# Editing a minibinder against RimI

The binder covers a patch of strands and loops on RimI, the ribosomal protein S18 acetylase from Flavobacteriaceae. The strands offer a mixture of polar, charged and hydrophobic side chains. Beside them lie a loop stretch containing prolines and aromatic residues, and another carrying a lysine and a tyrosine.

Target sequence: MIKVKKILTEETYTIRFEVLRKDIPLPYKFNGDFEKETFHLGAFKNNQLIAVSSFMKVSNNNFYGDQFQLRGMATLESFQGLGAGKLMVDKAIEILKTQKIDYLWCNARVIAVDFYKKQGFKIAGELFDIKYVGSHYLMFNELK

Starting binder, 86 residues: SFSEEEKKKKIKEIKEFRKKAEKLLEEGKFDEAKELTKDFAEYLFGGQQERINIVLDFFVDYVEGGEYQKFLDLSEDHLLDYVEKQ

Computed backbone of the complex, before any changes:
Amino acid sequence: MIKVKKILTEETYTIRFEVLRKDIPLPYKFNGDFEKETFHLGAFKNNQLIAVSSFMKVSNNNFYGDQFQLRGMATLESFQGLGAGKLMVDKAIEILKTQKIDYLWCNARVIAVDFYKKQGFKIAGELFDIKYVGSHYLMFNELK
Amino acid sequence: SFSEEEKKKKIKEIKEFRKKAEKLLEEGKFDEAKELTKDFAEYLFGGQQERINIVLDFFVDYVEGGEYQKFLDLSEDHLLDYVEKQ
């Protein structure tokens, strides 16, 4: 059984680095990590942290209203495909709806587009490349 | 997209940004260096928050960790790459 709960900023660092930043010159500590409105979610299996994600109150010009950005979604390789990402996104949407946030958006790696579509996200705009990370789409979920 | 003349202008502006940021960091003016970095990224990327985030992440991780040259090198590389691909 996978359990999702809020975690501390620093608890995200190891998985962020291992999954997203190993062997590339991009940081695993993010601007906004310690802002008041920021929260981080961890997915746990048998009391082991296996996945992390972060949610920051950051606006994107493509959307109106109150917005959060999803950043740093990462699941340890040996635990991928168990639904940890879905459980974290579901929990985040629940939290954000109680705060009456209008949009949750992210820069989705192309390989993750189908995952985000299954979670109700839509593509906004064209494919773009981020050096060292690859091709992405801006994706969003309108929270009603 | 940028014309070749616009690219040359933007490359010059990136190098000027780097010099200004380096001076502020050497003087220990970290809040001013962060504001300069944010303002320049907003100007250059035209409000593309995803690209602005990357440059600000460089600041948070490397400047607050005392690695000023790493911040300057990676930020310049990222900014130049964007301009050259326009």

The binder's third helix lies against the target's loop from Leu26 to Asn31 and reaches the strand residues Gln69, Arg71 and Asn107. Its second helix also meets target Asn31, and its fourth meets target Lys131 and Tyr132.

All structures and binding changes here are computed, and none is measured in a laboratory. Each step edits the parent sequence, meaning the best binder design so far.

## Step 1: Lys34→Thr and Glu50→Asp

Should we worry that Lys34→Thr and Glu50→Asp might spoil binding?

Yes, binding is predicted to worsen greatly. In the parent sequence, Lys34 hydrogen-bonds to target Asn31 and Glu50 rests against target Asn107. Both replacements are shorter and may fail to reach those partners, although the variant has no reliable bound structure to confirm this. Neither edit is kept.

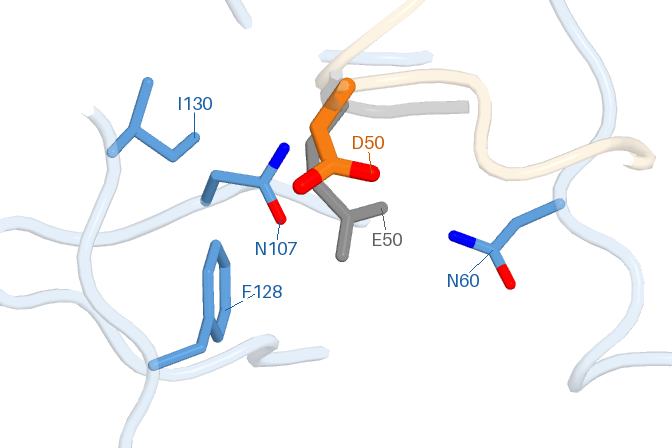
Glu50→Asp, with the old side chain gray, the new one orange, and target Asn60, Asn107, Phe128 and Ile130 blue. Dashes in these pictures mark polar contacts in a single prediction; the text counts only contacts that most of the models share.

## Step 2: Arg51→Lys and Asp77→Glu

Do Arg51→Lys and Asp77→Glu make the binder stickier?

No, it is predicted to be far less sticky, and both edits are dropped. Arg51 hydrogen-bonds to the backbone of target Asp129, while Asp77 forms a salt bridge with target Lys131 and a hydrogen bond with target Tyr132. The charges are preserved, so altered shape or reach may be responsible, but the variant's placement is too uncertain to tell.

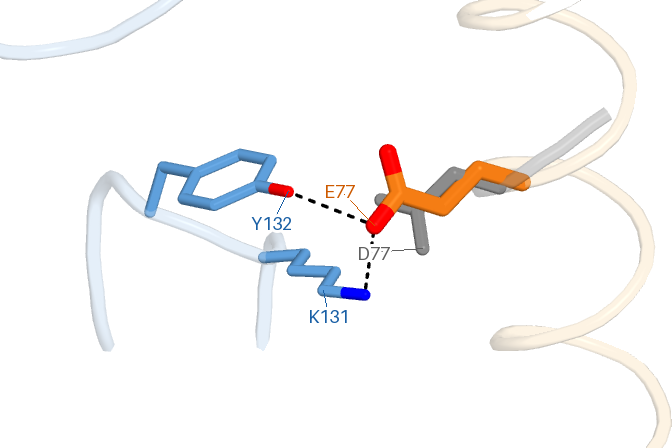
Asp77→Glu beside target Lys131 and Tyr132.

## Step 3: Asp57→Leu and Asp61→Leu

With Asp57→Leu and Asp61→Leu, is the binder stronger or weaker than the parent sequence?

Far weaker, by prediction, so the parent sequence stays. Asp57, in helix 3, lies against target Pro27 and Phe30, hydrogen-bonds to the backbone of target Asn31 and pairs with the charge of target Arg71. Asp61 rests on target Pro27 and Lys29. Leucine is similarly branched but cannot supply these polar bonds, which may explain why no convincing complex emerges.

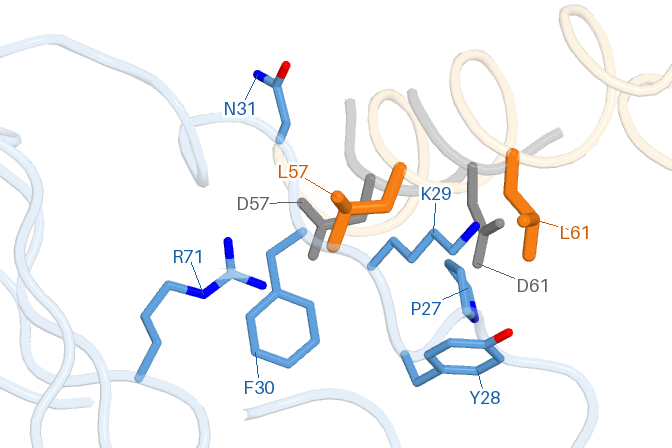
Asp57→Leu and Asp61→Leu with target Pro27 through Asn31 and Arg71.

## Step 4: Asp57→Met and Val60→Ile

Is the binder improved by Asp57→Met and Val60→Ile?

It appears not: modelled binding falls steeply, and the edits are discarded. Methionine is flexible, but offers no charge to target Arg71. Isoleucine adds bulk where Val60, a helical turn along, already touches target Asn31. Without a dependable structure, either explanation remains an inference.

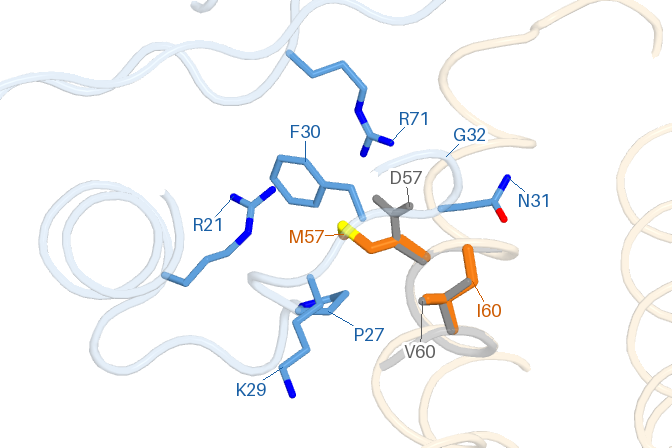
Asp57→Met and Val60→Ile, overlaid on the earlier pose, near target Pro27, Phe30, Asn31 and Arg71.

## Step 5: Arg51→Asn and Asp61→Met

Is there reason to fear that Arg51→Asn and Asp61→Met will damage binding?

No, they are predicted to enhance it greatly. Met61 keeps the contacts with target Pro27 and Lys29 and adds target Tyr28. A long, nonpolar side chain plausibly suits these rings better than aspartate does. Asn51 gives up the bond to target Asp129 and only grazes target Ile130, while binder Ile54 gains contact with target Leu26. The credit cannot be divided between the edits, and both enter the parent sequence.

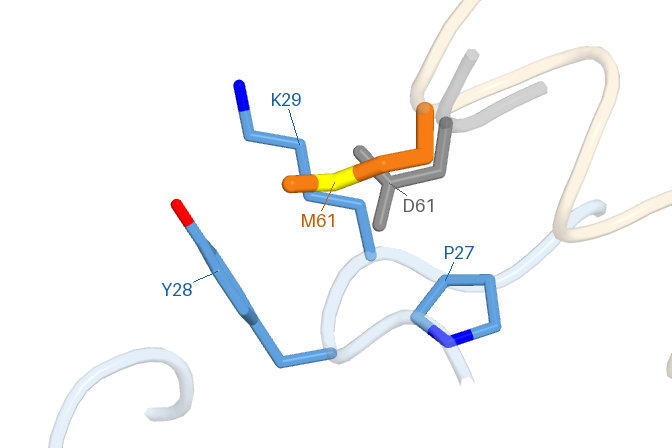
Asp61→Met against target Pro27, Tyr28 and Lys29.

## Step 6: Val60→Arg and Lys85→Phe

Do Val60→Arg and Lys85→Phe help the binder stick?

No, it is expected to stick far less well, and neither edit survives. Val60 sits against target Asn31, whereas Lys85, at the end of helix 4, only brushes target Lys131. A long, charged arginine may fit poorly in valine's place, but the variant cannot be positioned reliably, and phenylalanine may share the blame.

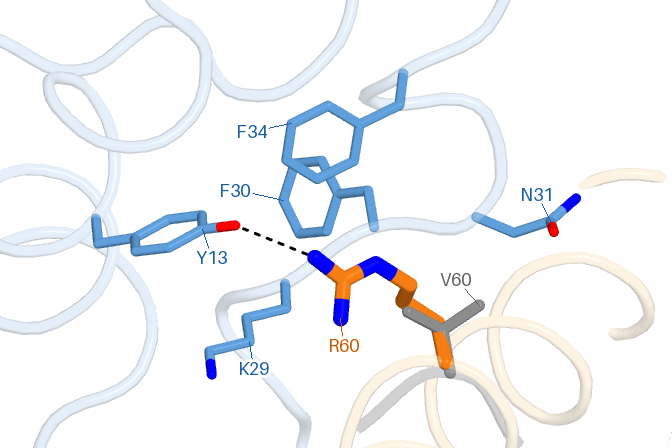
Val60→Arg near target Tyr13, Lys29, Phe30, Asn31 and Phe34.

## Step 7: Asp57→Trp and Met61→Val

Which better describes the variant with Asp57→Trp and Met61→Val, a stronger binder or a weaker one?

A much weaker one in the prediction, so it is set aside. Tryptophan puts a large neutral ring where aspartate links target Asn31 and Arg71. Valine may be too short to cover target Pro27, Tyr28 and Lys29 as methionine does, and it is less favorable in helices. The new contacts are uncertain.

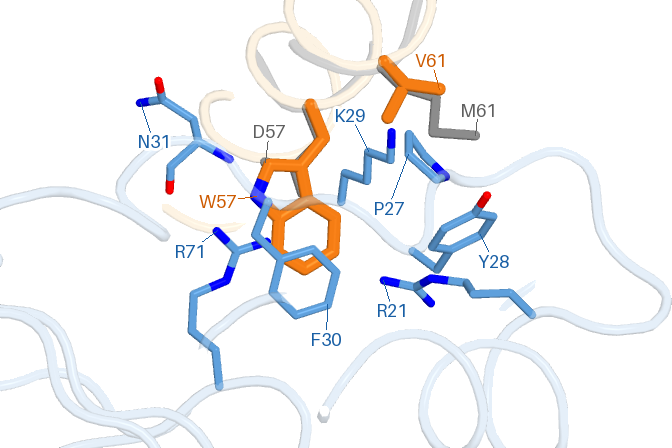
Asp57→Trp and Met61→Val, overlaid on the earlier pose, with target Pro27 through Asn31 and Arg71.

## Step 8: Glu50→Ala and Asp57→Leu

Do Glu50→Ala and Asp57→Leu improve the design?

Apparently not, since computed binding is far worse. In the parent sequence, Glu50 now hydrogen-bonds to target Asn107 and touches target Ile130. Alanine cannot make that bond, and leucine cannot replace the salt bridge from Asp57 to target Arg71. These losses may be why no clear binding arrangement is found. The edits are dropped.

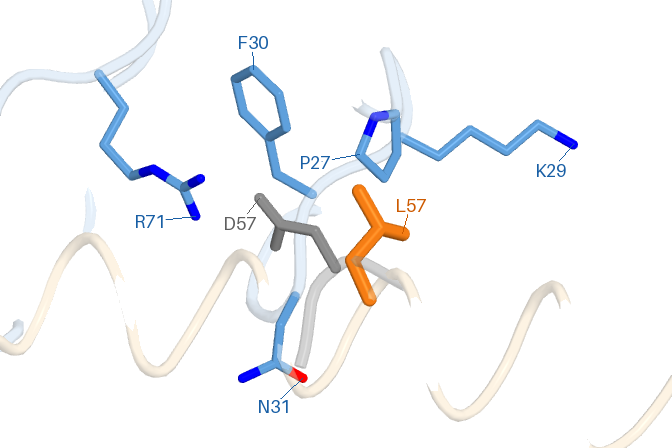
Asp57→Leu, overlaid on the earlier pose, near target Pro27, Phe30, Asn31 and Arg71.

## Step 9: Gln48→Lys and Lys85→Glu

Should we be concerned that Gln48→Lys and Lys85→Glu might hurt binding?

Yes, it is predicted to worsen, and neither is retained. Gln48, in a binder loop, lightly touches target Phe128, and lysine there finds no lasting partner. Glu85 might be expected to attract target Lys131, yet its contact remains marginal. These peripheral changes do not clearly explain the loss.

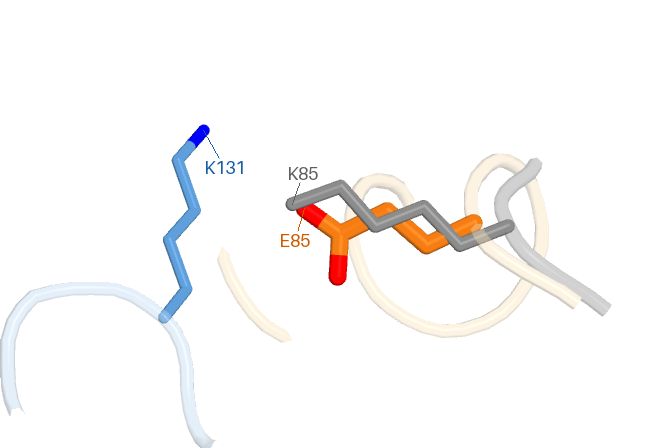
Lys85→Glu near target Lys131.

## Step 10: Lys34→Ser and Asp57→Tyr

Is the binder stickier with Lys34→Ser and Asp57→Tyr?

No, it is modelled as far less sticky, so the parent sequence stands. Both original residues hydrogen-bond to target Asn31. The replacements have hydroxyl groups, but serine is short, and tyrosine is bulky and lacks a charge for target Arg71. The hold on this loop probably suffers, though there is no trustworthy complex to inspect.

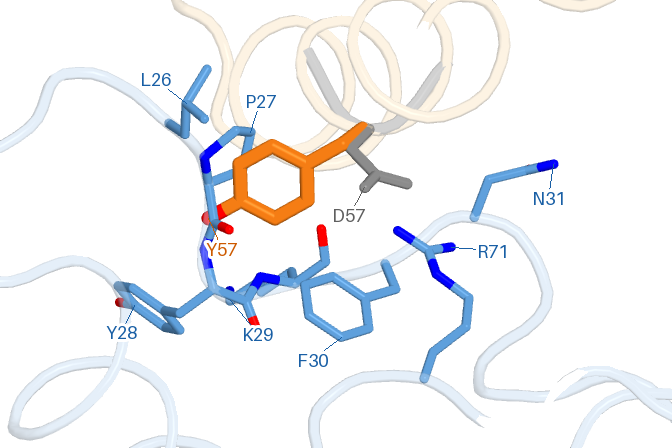
Asp57→Tyr, overlaid on the earlier pose, with target Leu26 through Asn31 and Arg71.

## Step 11: Gln48→Ile and Val60→Ala

Do Gln48→Ile and Val60→Ala give a stronger binder or a weaker one?

A weaker one is predicted, and both edits are left behind. Where valine rests against target Asn31, alanine only skims the target's Lys29, Phe30 and Asn31. Ile48 loses the faint contact with target Phe128. Thinner packing at position 60 is a plausible cause, although this step does not isolate it.

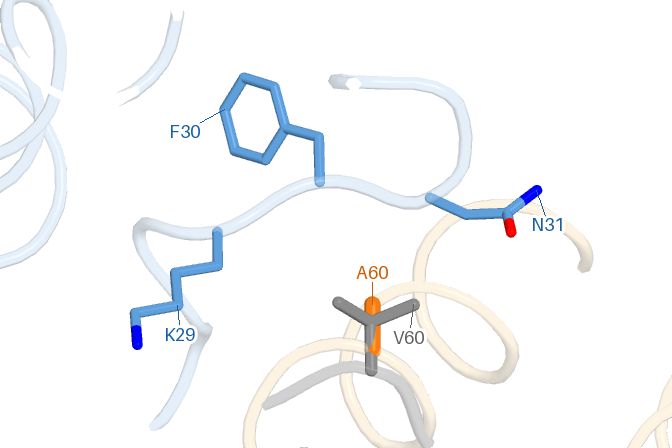
Val60→Ala beside target Lys29, Phe30 and Asn31.

## Step 12: Asn53→Asp and His78→Tyr

Is the binder improved by Asn53→Asp and His78→Tyr?

It appears so: predicted binding strengthens. Asp53, in helix 3, keeps asparagine's hydrogen bond to target Gln69 and its contact with target Arg71, and adds a salt bridge to that arginine with almost no change of shape. In helix 4, His78 has no consistent partner, whereas Tyr78 lies against target Lys131 and Tyr132. Either gain could matter, and both edits join the parent sequence.

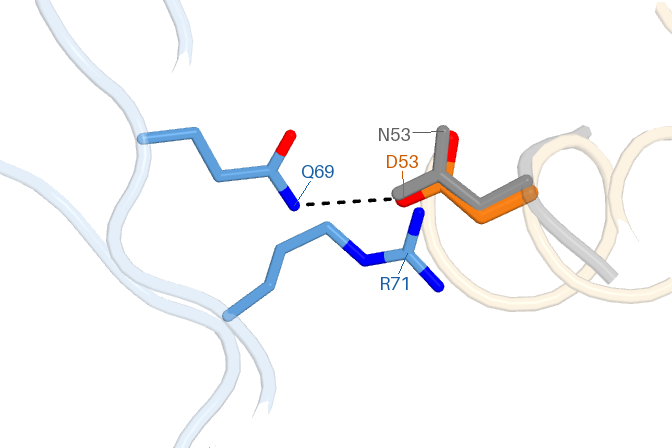
Asn53→Asp with target Gln69 and Arg71.

## Step 13: Asn51→Asp and Asp81→Pro

Should we worry about binding after Asn51→Asp and Asp81→Pro?

Yes, it is expected to weaken, so the edits are discarded. Position 51 still only grazes target Ile130. Pro81 touches target Lys131 but loses aspartate's salt bridge to it, and proline may distort helix 4. The backbone of binder Asp77 gains a hydrogen bond to that lysine, but binder Gln49 leaves target Trp105 and binder Asp53 loses its salt bridge to target Arg71.

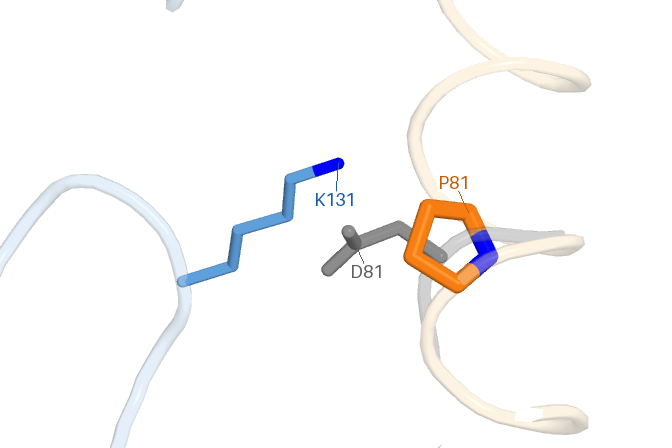
Asp81→Pro beside target Lys131.

## Step 14: Glu50→Pro and Asp53→Arg

Do Glu50→Pro and Asp53→Arg make the binder cling more tightly?

No, its predicted grip loosens, and neither is kept. Pro50 touches target Phe128 and Ile130 but gives up the bond to target Asn107. Arg53 hydrogen-bonds to the target's Gln69 and Asn31 backbone, yet brings positive charge close to target Arg71, probably turning attraction into repulsion. Binder Gln49 and Ile54 also lose contact with target Trp105 and Leu26, respectively.

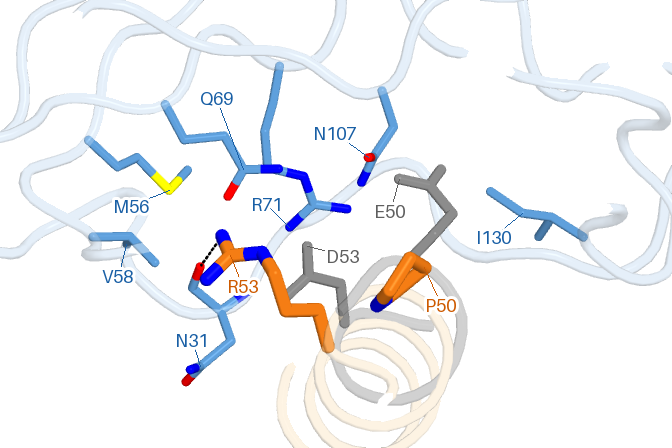
Asp53→Arg and Glu50→Pro among target Asn31, Gln69, Arg71, Asn107 and Ile130.

## Step 15: Lys34→Ile and Asp53→Glu

Is the variant with Lys34→Ile and Asp53→Glu stronger or weaker than the parent sequence?

Much weaker, as computed, and it is not adopted. Glu53 preserves aspartate's interactions with target Gln69 and Arg71, but Ile34 loses the hydrogen bond to target Asn31. That points toward position 34, although the longer acid may also shift helix 3. Binder Glu50 trades its bond to target Asn107 for contact with target Phe128, and binder Ile54 leaves target Leu26.

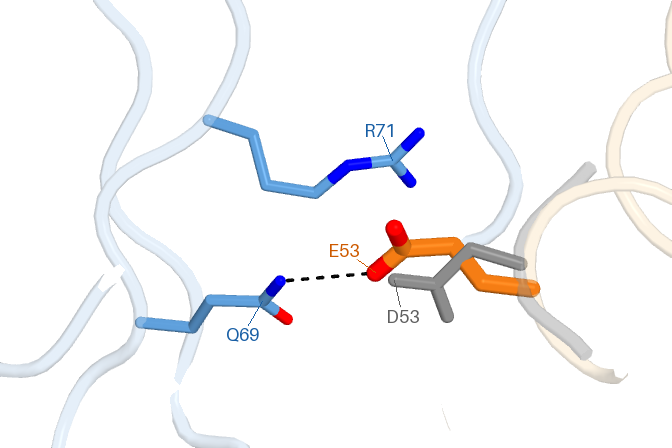
Asp53→Glu with target Gln69 and Arg71.

## Step 16: Lys34→Gln and Leu56→Tyr

Does the design benefit from Lys34→Gln and Leu56→Tyr?

It seems not: predicted binding drops sharply, and the parent sequence remains. Glutamine can form hydrogen bonds, yet here it scarcely reaches target Asn31, lysine's partner. Tyr56, in helix 3, rests on that same asparagine, as leucine does. The lost bond is again a likely cause, though tyrosine's bulk may contribute.

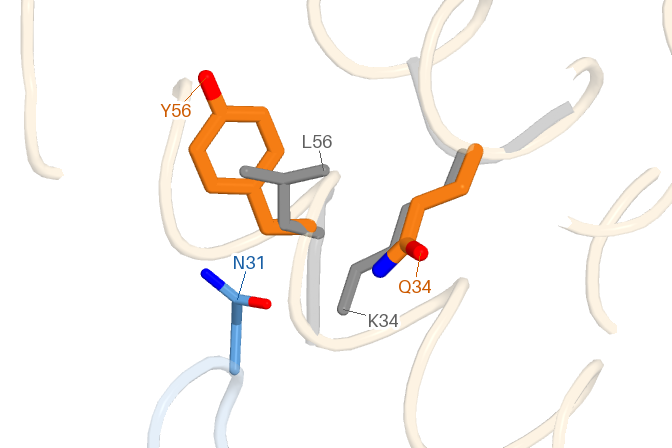
Leu56→Tyr and Lys34→Gln around target Asn31.

## Step 17: Asp57→Leu and Val60→Ile

Is there cause for concern that Asp57→Leu and Val60→Ile might undermine binding?

Yes, a large loss is predicted, and both are dropped. Leucine removes the carboxylate that joins target Arg71 to the backbone of target Asn31, and isoleucine enlarges a side chain resting on that asparagine. No credible complex results, which suggests that the binder's added acid, Asp53, is not enough to compensate.

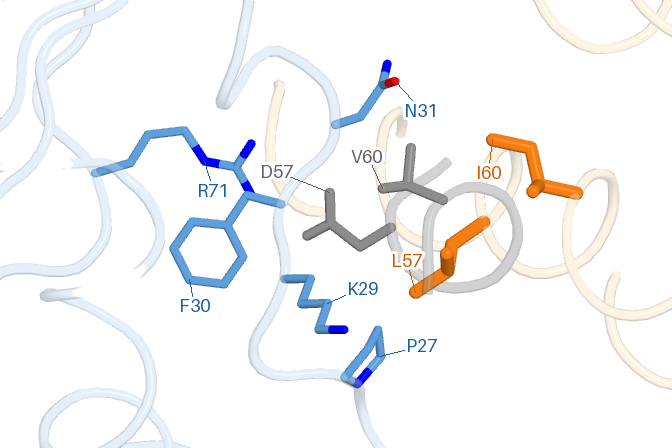
Asp57→Leu and Val60→Ile near target Pro27, Lys29, Phe30, Asn31 and Arg71.

## Step 18: Asp53→Asn and Tyr78→Phe

Do Asp53→Asn and Tyr78→Phe make for a stickier binder?

No, a less sticky one is predicted, so neither is carried forward. Asn53 still bonds to target Gln69 and touches target Arg71, but the salt bridge is gone. Phe78 stays on target Lys131 and loses target Tyr132. The charge, the hydroxyl or both therefore seem useful.

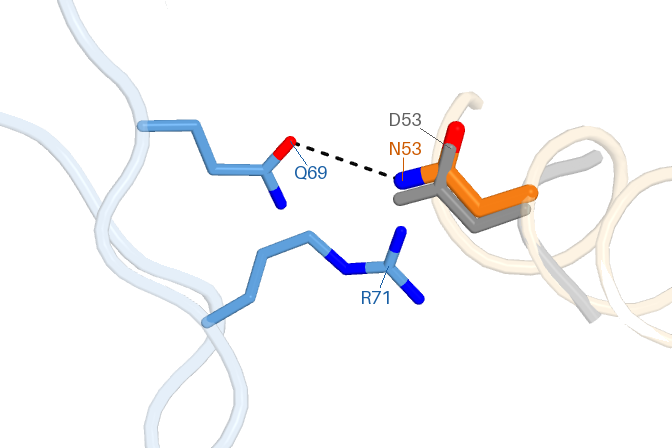
Asp53→Asn with target Gln69 and Arg71.

## Step 19: Ile54→Phe and Tyr78→Trp

Which do Ile54→Phe and Tyr78→Trp produce, a stronger binder or a weaker one?

A weaker one, by prediction, and the edits are not kept. Phe54 retains target Leu26 and adds target Ile130, while Trp78 reaches both of these as well as target Lys131 and Tyr132. Binder Val60 gains target Phe30, but binder Glu50 leaves target Asn107 for target Phe128. The larger rings may buy extra packing at the cost of a well-placed hydrogen bond.

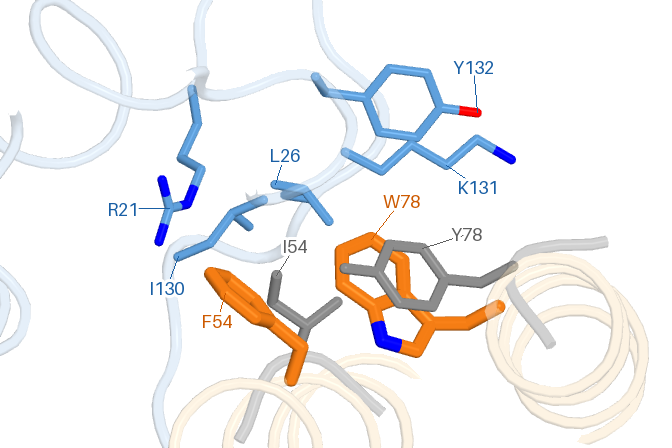
Tyr78→Trp and Ile54→Phe among target Arg21, Leu26, Ile130, Lys131 and Tyr132.

## The resulting design and what RimI favors

The best design is that of step 12, which carries Arg51→Asn, Asn53→Asp, Asp61→Met and His78→Tyr. It is predicted to bind far better than the start, with a confidently modelled interface.

Final sequence: SFSEEEKKKKIKEIKEFRKKAEKLLEEGKFDEAKELTKDFAEYLFGGQQENIDIVLDFFVMYVEGGEYQKFLDLSEDYLLDYVEKQ

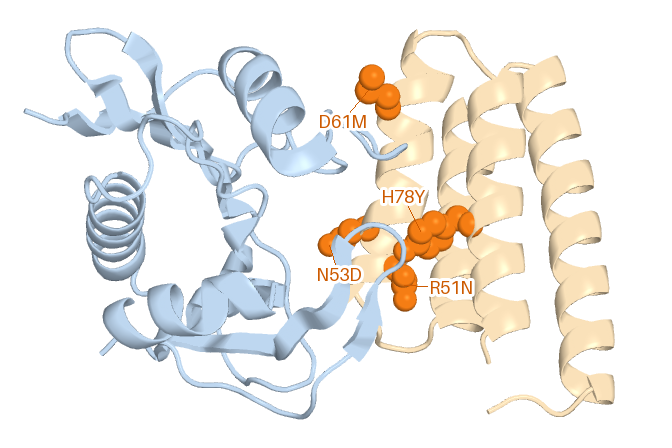
The final complex, with the target pale blue, the binder pale orange and the side chains that differ from the start as orange spheres.

The predictions favor short acids at binder positions 53 and 57, both facing target Arg71, with Asp53 also bonding to target Gln69 and Asp57 to the backbone of target Asn31. Around that asparagine, they favor binder Lys34 for hydrogen bonding, with Leu56 and Val60 for packing. Binder Glu50 supplies a long polar side chain for target Asn107, and Gln49 rests on target Trp105.

Against the target's Leu26, Pro27 and Tyr28, the favored binder surface is nonpolar, made of Ile54, Phe58 and Met61. On helix 4, Tyr78 covers target Lys131 and Tyr132, and Asp81 pairs with the lysine's charge.

Because the edits come in pairs, preferences at single positions are inferences. The most consistent warnings are against replacing binder Asp57 with a hydrophobic or aromatic residue and against shortening Lys34, since every such variant is predicted to bind far worse. The predictions also discourage positive charge at binder position 53, resizing Val60, placing proline in the contacting helices, and adding bulk at the expense of existing polar bonds.